The starting design is a nanobody of 116 residues, modelled against hydroxymyristoyl-ACP dehydratase from Bacteroidales. Every structure and effect described here comes from prediction, and real binding may differ.

The target sequence is: MDNIVDLIPQRAPIIMVDEFMGMEGNHSKTRLLVKEENIFVNDGLLTECGLIEHIAQSAAARVGFIFKHKNLPIPIGYIGAVNDFILLSNPKKGDLIVTDIEIITEVLNITLIQAHCYVENELVASSKMKIFLETNEA

The nanobody starts as: QVQLQESGGGLVQAGGSLRLSCAASGNISSFLLIGWYRQAPGKEREFVAGISGSGTYYADSVKGRFTISRDNAKNTVYLQMNSLKPEDTAVYYCAATKAGAFYMYWGQGTQVTVSS

The predicted pose of the binder on its target:
């Protein structure tokens, strides 16, 4: 099991993924226990911005996993766009979020993903995101 | 690209104080987090203190002794370190990240040495 700090560049206190649970095909899974002290928790609820950051870090963890297991340097990158973000409910402190990242399209250095976030197997949020990687640049 | 430049490190006796500064080339209010990490010889780099839009954050080992603050007009973050102990000896790095980034910005570090 890979330690999350080996997969993503973020460090405490801004880590928004507890564990990369693995990948199969074009899907990967992550989890996050919502803690009261989390910087994105307000009045016991994880904010929309916190969910977006969690999704972004979940996508970064997938990239980190792939490159680490190929013995390649993990590329730098960023989220260039957030599309179709839907919030069905705000996760609350004590909730365990399980997030699925699906790769929809990869063209050059751009990857479009679909994210689905669940608490107790119920969908709480979804979004599409464009990820830009700098893997081909000197 | 954001540049971070630390200053204010040095040698100080235990119980003393130092103030570190981190000047940023960009607008520091745009960061998800900007703050301080430190690395002692033979140890992993660890979080010390940080500022986000939601408040200030401190490692347990420095709470009550260190205070982080910022001056947005000067794009500068400060770490006031009081009641210094020999175990605070480390290279102190300014660091920042933006929401949605797959990277962190790091300064070059400034040495703090606390003598007994």
């Amino acid at each position: 099991m890979d330690n999350i700090v080996d997969l993503i560049p973020q460090r405490a206190p801004i880590i928004m993924v507890d564990e990369f649970m693995g990948m199969e095909g074009n899907h990967s899974k992550t989890r996050l226990l919502v803690k009261e002290e989390n910087i994105f928790v307000n009045d016991g609820l994880l904010t929309e911005c916190g969910l977006i950051e969690h999704i972004a870090q979940s996508a970064a963890a997938r990239v980190g996993f792939i490159f680490k297991h190929k013995n390649l340097p993990i590329p730098i990158g960023y989220i260039g766009a957030v599309n179709d973000f839907i919030l069905l409910s705000n996760p609350k402190k004590g909730d365990l979020i399980v997030t699925d990242i699906e790769i929809i399209t990869e063209v050059l250095n751009i990857t479009l993903i679909q994210a689905h976030c669940y608490v107790e197997n119920e969908l709480v949020a979804s979004s599409k995101m464009k990820i830009f990687l700098e893997t081909n640049e000197a | 690209q954001v540049q971070l430049q630390e200053s204010g490190g040095g040698l100080v006796q235990a119980g003393g104080s130092l103030r570190l500064s981190c000047a940023a080339s960009g607008n520091i209010s745009s960061f998800l987090l900007i703050g301080w990490y430190r690395q002692a010889p033979g140890k992993e780099r660890e979080f010390v203190a940080g500022i986000s839009g939601s408040g200030t954050y401190y490692a347990d080992s420095v709470k009550g002794r260190f205070t982080i603050s910022r001056d947005n007009a000067k794009n500068t973050v400060y770490l006031q370190m009081n009641s210094l102990k020999p175990e605070d000896t480390a290279v102190y790095y300014c660091a920042a990240t933006k929401a949605g980034a797959f990277y962190m910005y790091w300064g070059q570090g400034t040495q703090v040495t606390v003598s007994s």

Residues are numbered sequentially along each chain, without an antibody numbering scheme.

The nanobody's CDR3 lies along a target strand, where its G100 and F102 form backbone hydrogen bonds with the target's I79 and G77. The F102 ring sits between a helix and strands of the target, touching A59, A60, G77, I79, I131 and L133. CDR1, CDR2 and the framework residues Y37 and F47 mostly meet two target loops, one running from P9 to I14 and the other carrying I39 and F40. Each variant is made from the best design so far, called the parent sequence, and every mutation is in the nanobody.

With F to M at position 102, the target is predicted to be bound less well than by the parent sequence. Methionine is hydrophobic too, but it replaces a flat, rigid ring with a flexible chain. The variant has no reliable pose, so its contacts are unknown. The pocket around the target's A59, A60, I131 and L133 may need the shape of the ring as well as its greasiness. F102 stays.

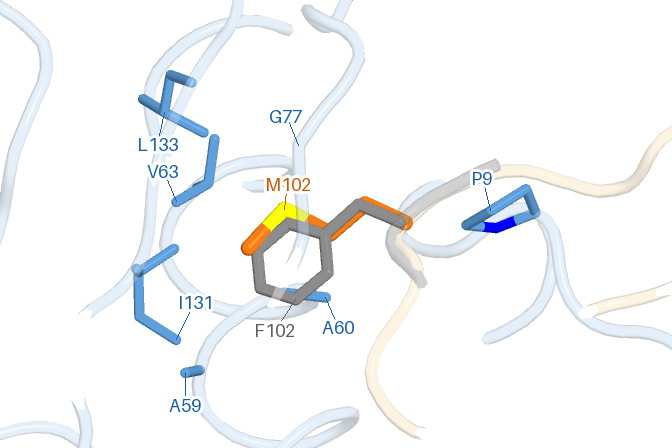
F to M at position 102 near the target's A59, A60, I131 and L133, with the old side chain in gray, the new one in orange and target residues in blue. Throughout, dashed lines are the polar contacts of just the one model drawn; only those that persist from model to model count as bonds in the text.

The variant with G to K at position 100 is expected to bind more strongly than the parent sequence. Glycine offers only its backbone, which hydrogen bonds to the target's E53 and I79. Lysine keeps those bonds and adds packing against the target's I52, A56 and I79, although the nanobody's L32 loses touch with E53. No salt bridge appears, so the benefit probably comes from the hydrocarbon stretch of lysine covering nonpolar surface. K100 is carried forward.

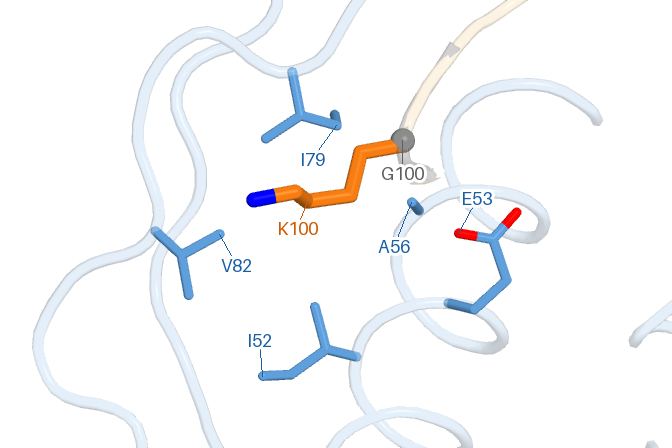
G to K at position 100, with the target's I52, E53, A56, I79 and V82.

Pairing L to F at position 33 with S to H at position 52 lifts predicted affinity far above that of the parent sequence. In CDR1, F33 meets the same target residues as the leucine did, P13 and I14, but with a broader face. In CDR2, serine had no lasting contact, whereas H52 reaches the target's I39 and F40. The nanobody's L32 also regains the target's E53, and its K100 picks up V82. Rings plausibly suit these hydrophobic loops, though the gain cannot be divided between the mutations. Both join the parent sequence.

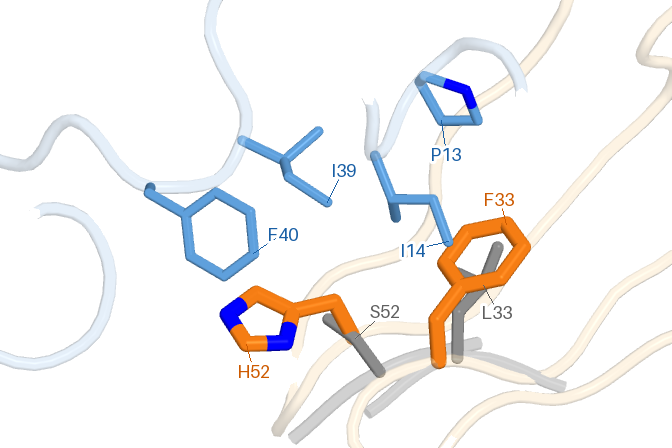
L to F at position 33 and S to H at position 52, with the target's P13, I14, I39 and F40.

According to the model, Y to R at position 103 likely has little effect on binding. This CDR3 residue rests against the target's I76 as either tyrosine or arginine, while the neighbouring F102 loses a contact with the target's Y78. A long side chain seems able to stand in for the ring here, and the charge finds no evident partner. The parent sequence keeps Y103.

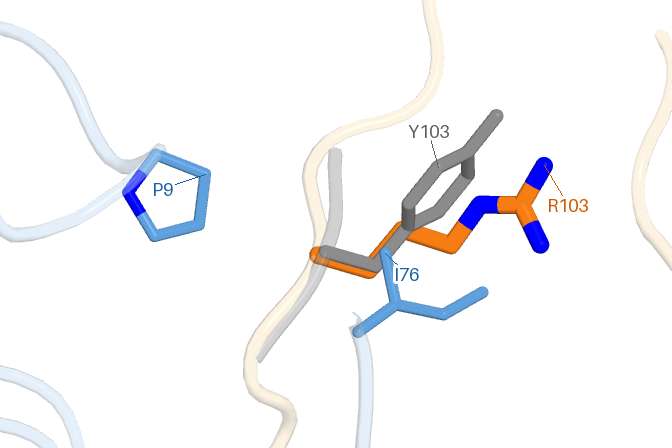
Y to R at position 103, with the target's P9 and I76.

As a result of F to Y at position 102, a great deal of predicted affinity is lost. The added hydroxyl hydrogen bonds to the backbone of the target's A60, but the ring no longer touches A59 or Y78, and the nanobody's K100 lets go of the target's V82. A new hydrogen bond need not be a net gain. Burying a hydroxyl means stripping its water away, and making room for it may unseat the ring. The mutation is dropped.

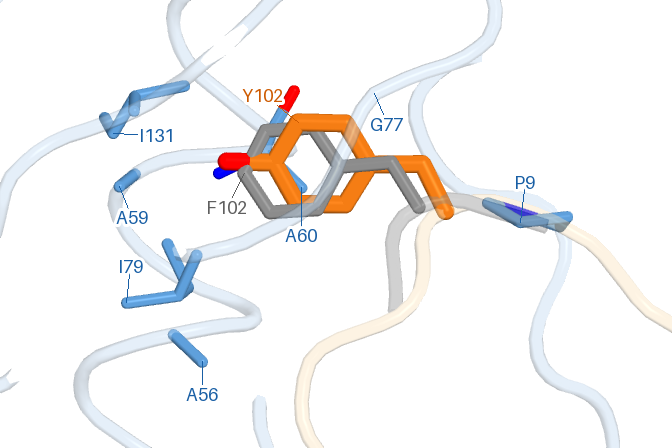
F to Y at position 102, with target residues including A56, A59, A60, G77 and I131.

Combining T to N at position 97 with F to Y at position 102 sharply weakens modelled binding. In the parent sequence, T97 of CDR3 leans on the target's I14, a nonpolar partner poorly matched to asparagine's amide. The model cannot place this variant with confidence, however, and Y102 alone already brings a large predicted loss, so little can be concluded about N97. Neither mutation is kept.

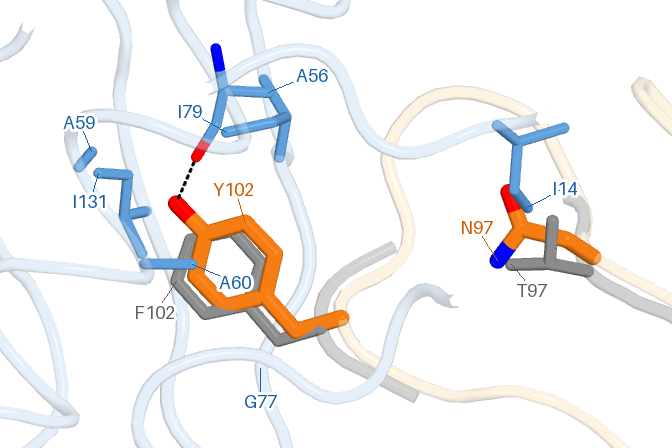
T to N at position 97 and F to Y at position 102, with target residues including I14, A59, A60 and I131.

After K to G at position 100 and F to W at position 102, the target is expected to be held much more weakly than by the parent sequence. G100 keeps the backbone bonds but gives up the lysine's packing on the target's I52, A56, I79 and V82. W102 hydrogen bonds to the backbone of the target's A56 and reaches V63, while losing Y78 and I79. Both mutations remove contact with I79, and either could contribute to the drop. The parent sequence is unchanged.

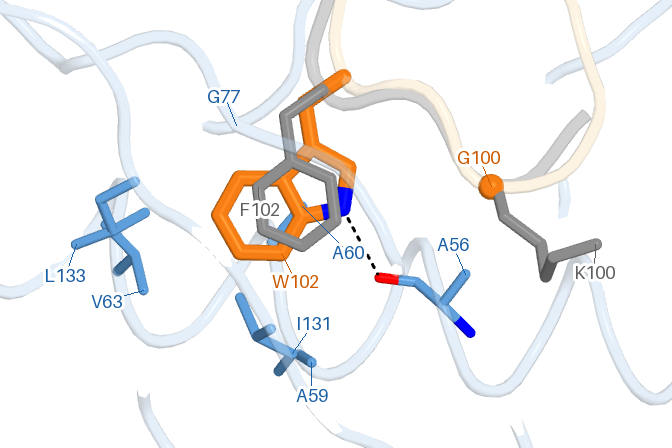
K to G at position 100 and F to W at position 102, with target residues including A56, A60, V63 and I131.

A variant carrying A to L at position 99 and K to G at position 100 is predicted to bind more tightly than the parent sequence. Alanine only grazes the target's E53, whereas leucine settles against both I52 and E53. G100 again loses the lysine's packing and retains the backbone bonds, and the nanobody's T97 eases away from the target's I14. One reading is that L99 takes over the job of covering the helix at I52, making the lysine dispensable, but L99 is not tested alone. The new parent sequence has L99 and G100.

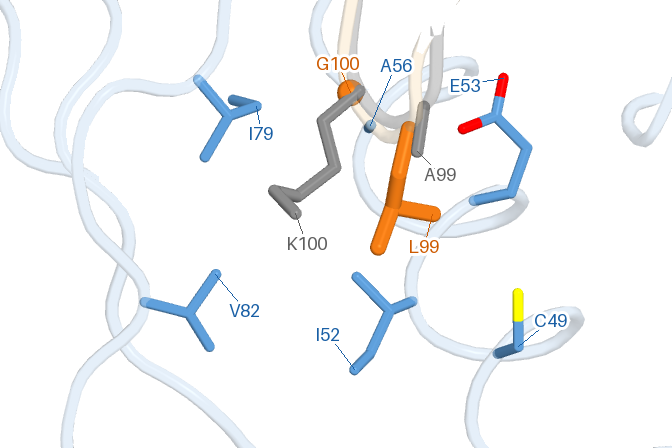
A to L at position 99 and K to G at position 100, with target residues including C49, I52, E53 and A56.

With F to W at position 102 on its own, computed affinity probably sinks below that of the parent sequence. Tryptophan again bonds to the backbone of the target's A56 and extends to V63 at the expense of I79, while the nanobody's T97 recovers the target's I14. The larger ring apparently has to sit differently, and its new contacts do not make up for that. Together with the methionine and tyrosine results, this suggests a pocket closely fitted to phenylalanine, which is retained.

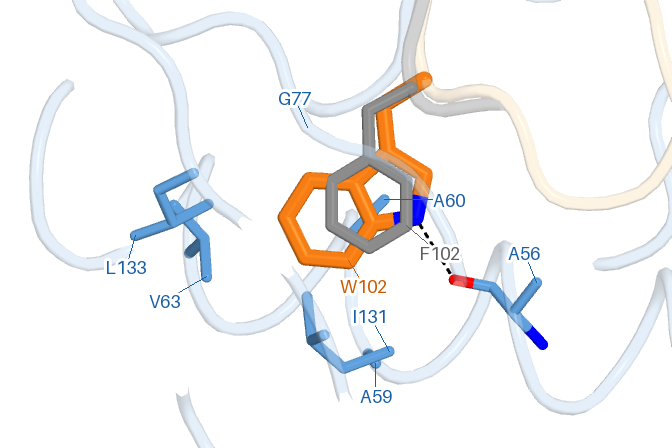
F to W at position 102, with the target's A56, A59, A60, V63, G77, I131 and L133.

The model suggests that A to N at position 101 leaves binding about where it was. Both residues hydrogen bond to the target's Q10 through their own backbone, and the asparagine side chain adds no contact. A main-chain interaction can often survive a change of side chain. A101 remains.

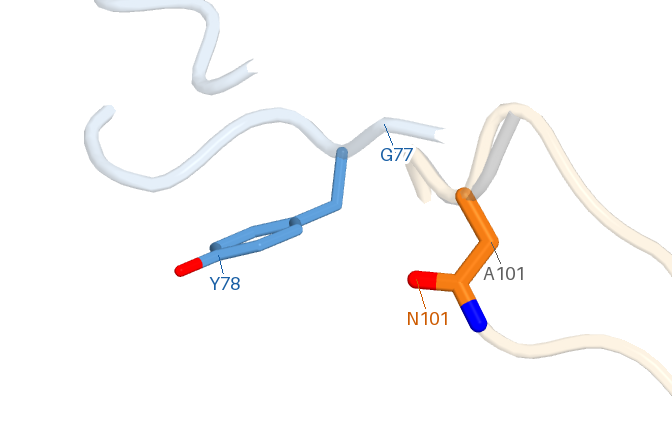
A to N at position 101, with the target's G77 and Y78.

Mutating F to Y at position 33 and H to L at position 52 costs predicted affinity. Y33 still touches the target's P13 and I14 but loses I39, which F33 reaches in the current parent sequence. L52 keeps the histidine's partners, the target's I39 and F40. Elsewhere, the nanobody's L32 comes away from the target's F40 and E53, as its L99 gains F40 and C49 and its F102 gains I76. The packing seems to rearrange unfavourably, though neither mutation can be singled out. Both are discarded.

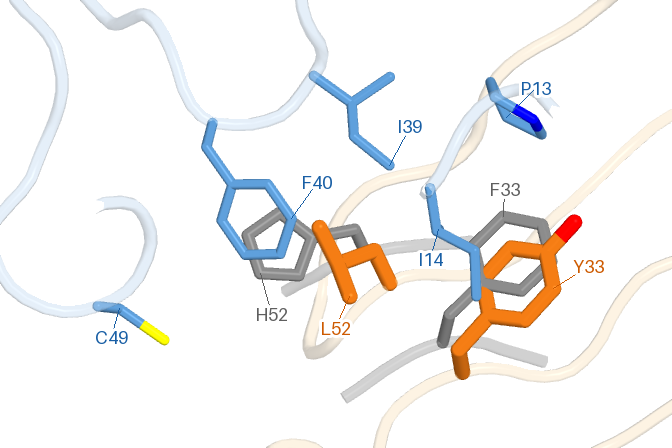
F to Y at position 33 and H to L at position 52, with the target's P13, I14, I39, F40 and C49.

T to S at position 97 makes essentially no difference to modelled binding. Threonine now only brushes the target's I14, and serine makes similarly faint contact with I14 and E53. The methyl group that distinguishes them appears to do little here. The parent sequence keeps T97.

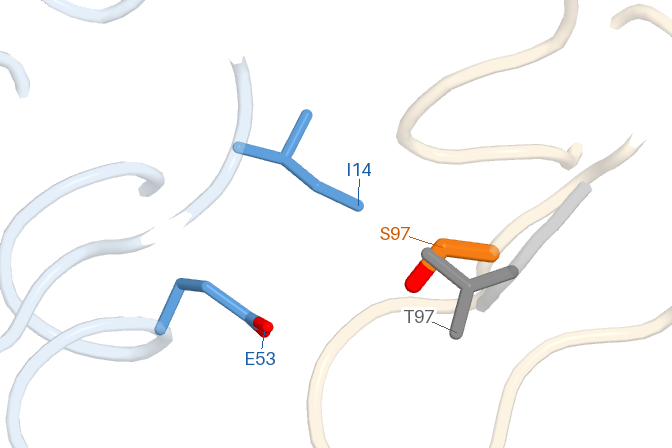
T to S at position 97, with the target's I14 and E53.

Following Y to L at position 57, the target is predicted to be bound less well than by the parent sequence. This CDR2 tyrosine lies against the target's I39. Leucine keeps that contact and adds P13, while the nanobody's T97 and L99 gain the target's I14 and C49, respectively. These contacts do not explain the loss, although a broad ring may simply cover I39 better. Y57 stays.

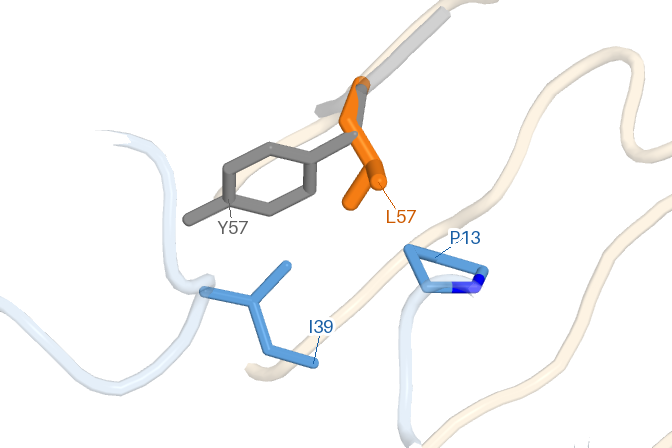
Y to L at position 57, with the target's P13 and I39.

The variant with F to L at position 33 and T to I at position 97 is expected to bind more weakly than the parent sequence. Of the target's P13, I14 and I39, all touched by F33, leucine holds only I14. Isoleucine turns the faint contact at position 97 into packing on the target's Q10 and I14. The nanobody's M104 meanwhile loses I14, and its F47 gains the target's A12. Losing the ring that spans both loops is a plausible cause, but I97 could also be crowding its neighbours. Neither is adopted.

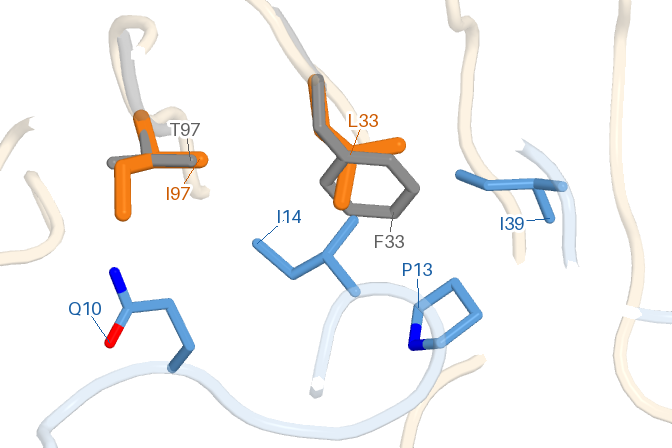
F to L at position 33 and T to I at position 97, with the target's Q10, P13, I14 and I39.

With H to Y at position 52 and F to E at position 102, predicted affinity falls far below that of the parent sequence. No dependable pose emerges to compare with H52 on the target's I39 and F40 or with F102 in its pocket. Putting a carboxylate among alanines, isoleucines and leucine should be costly, which fits the sensitivity of position 102, but the separate effect of Y52 is unknown. The parent sequence stands.

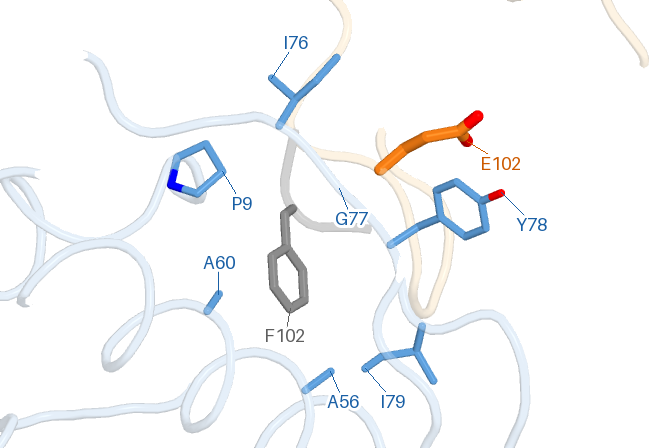
F to E at position 102, with the variant laid onto the earlier design's pose, near target residues including A56, A60, G77 and I79.

By the model's account, L to W at position 32 greatly diminishes binding. In CDR1, both side chains touch the target's F40 and E53, so the contacts alone give no explanation. Tryptophan may be too bulky for the space between that loop and the helix. L32 is retained.

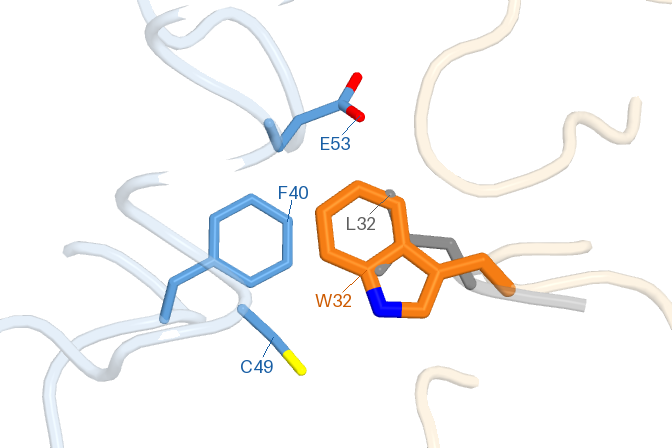
L to W at position 32, with the target's F40, C49 and E53.

With A to L at position 101 and Y to K at position 103, predicted affinity is neither appreciably gained nor lost. L101 preserves the backbone bond to the target's Q10 and adds no packing. K103 stays on the target's I76 but lacks the tyrosine's contact with G77. This agrees with the tolerance seen for N101 and R103, and the parent sequence is left as it is.

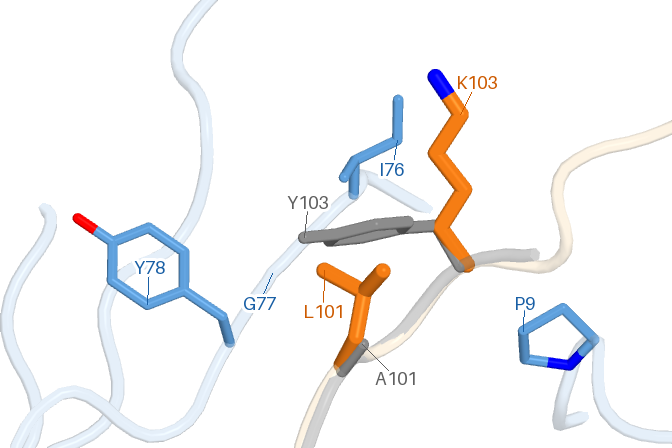
A to L at position 101 and Y to K at position 103, with the target's P9, I76, G77 and Y78.

The best design overall differs from the start by L to F at position 33, S to H at position 52 and A to L at position 99, with position 100 back at glycine. It is predicted to bind far better than the starting design, and its interface is modelled with confidence.

Its sequence is: QVQLQESGGGLVQAGGSLRLSCAASGNISSFLFIGWYRQAPGKEREFVAGIHGSGTYYADSVKGRFTISRDNAKNTVYLQMNSLKPEDTAVYYCAATKLGAFYMYWGQGTQVTVSS

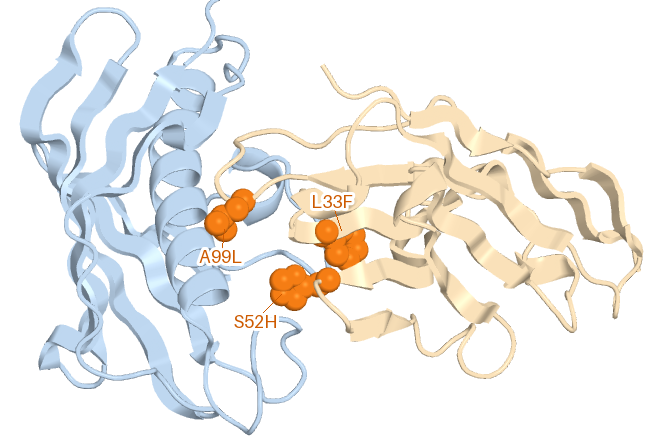
The final complex, with the target in pale blue, the nanobody in pale orange and the side chains that differ from the start as orange spheres.

For this target, the predictions favor a CDR3 that pairs its backbone with the strand at G77 and I79 and places F102 in the pocket lined by A59, A60, I79, I131 and L133. They also favor covering the target's helix near I52 with hydrocarbon, supplied by K100 or, better, by L99 alongside G100. Over the target's P13, I14, I39 and F40, the preferred set is the nanobody's F33, H52 and Y57, with the compact L32 against the target's F40 and E53.

The nanobody's positions 101 and 103 look tolerant, and either threonine or serine serves at 97. The changes to avoid are tryptophan at 32, leucine at 57, and a flexible, larger or more polar replacement at 102, even one that gains a hydrogen bond.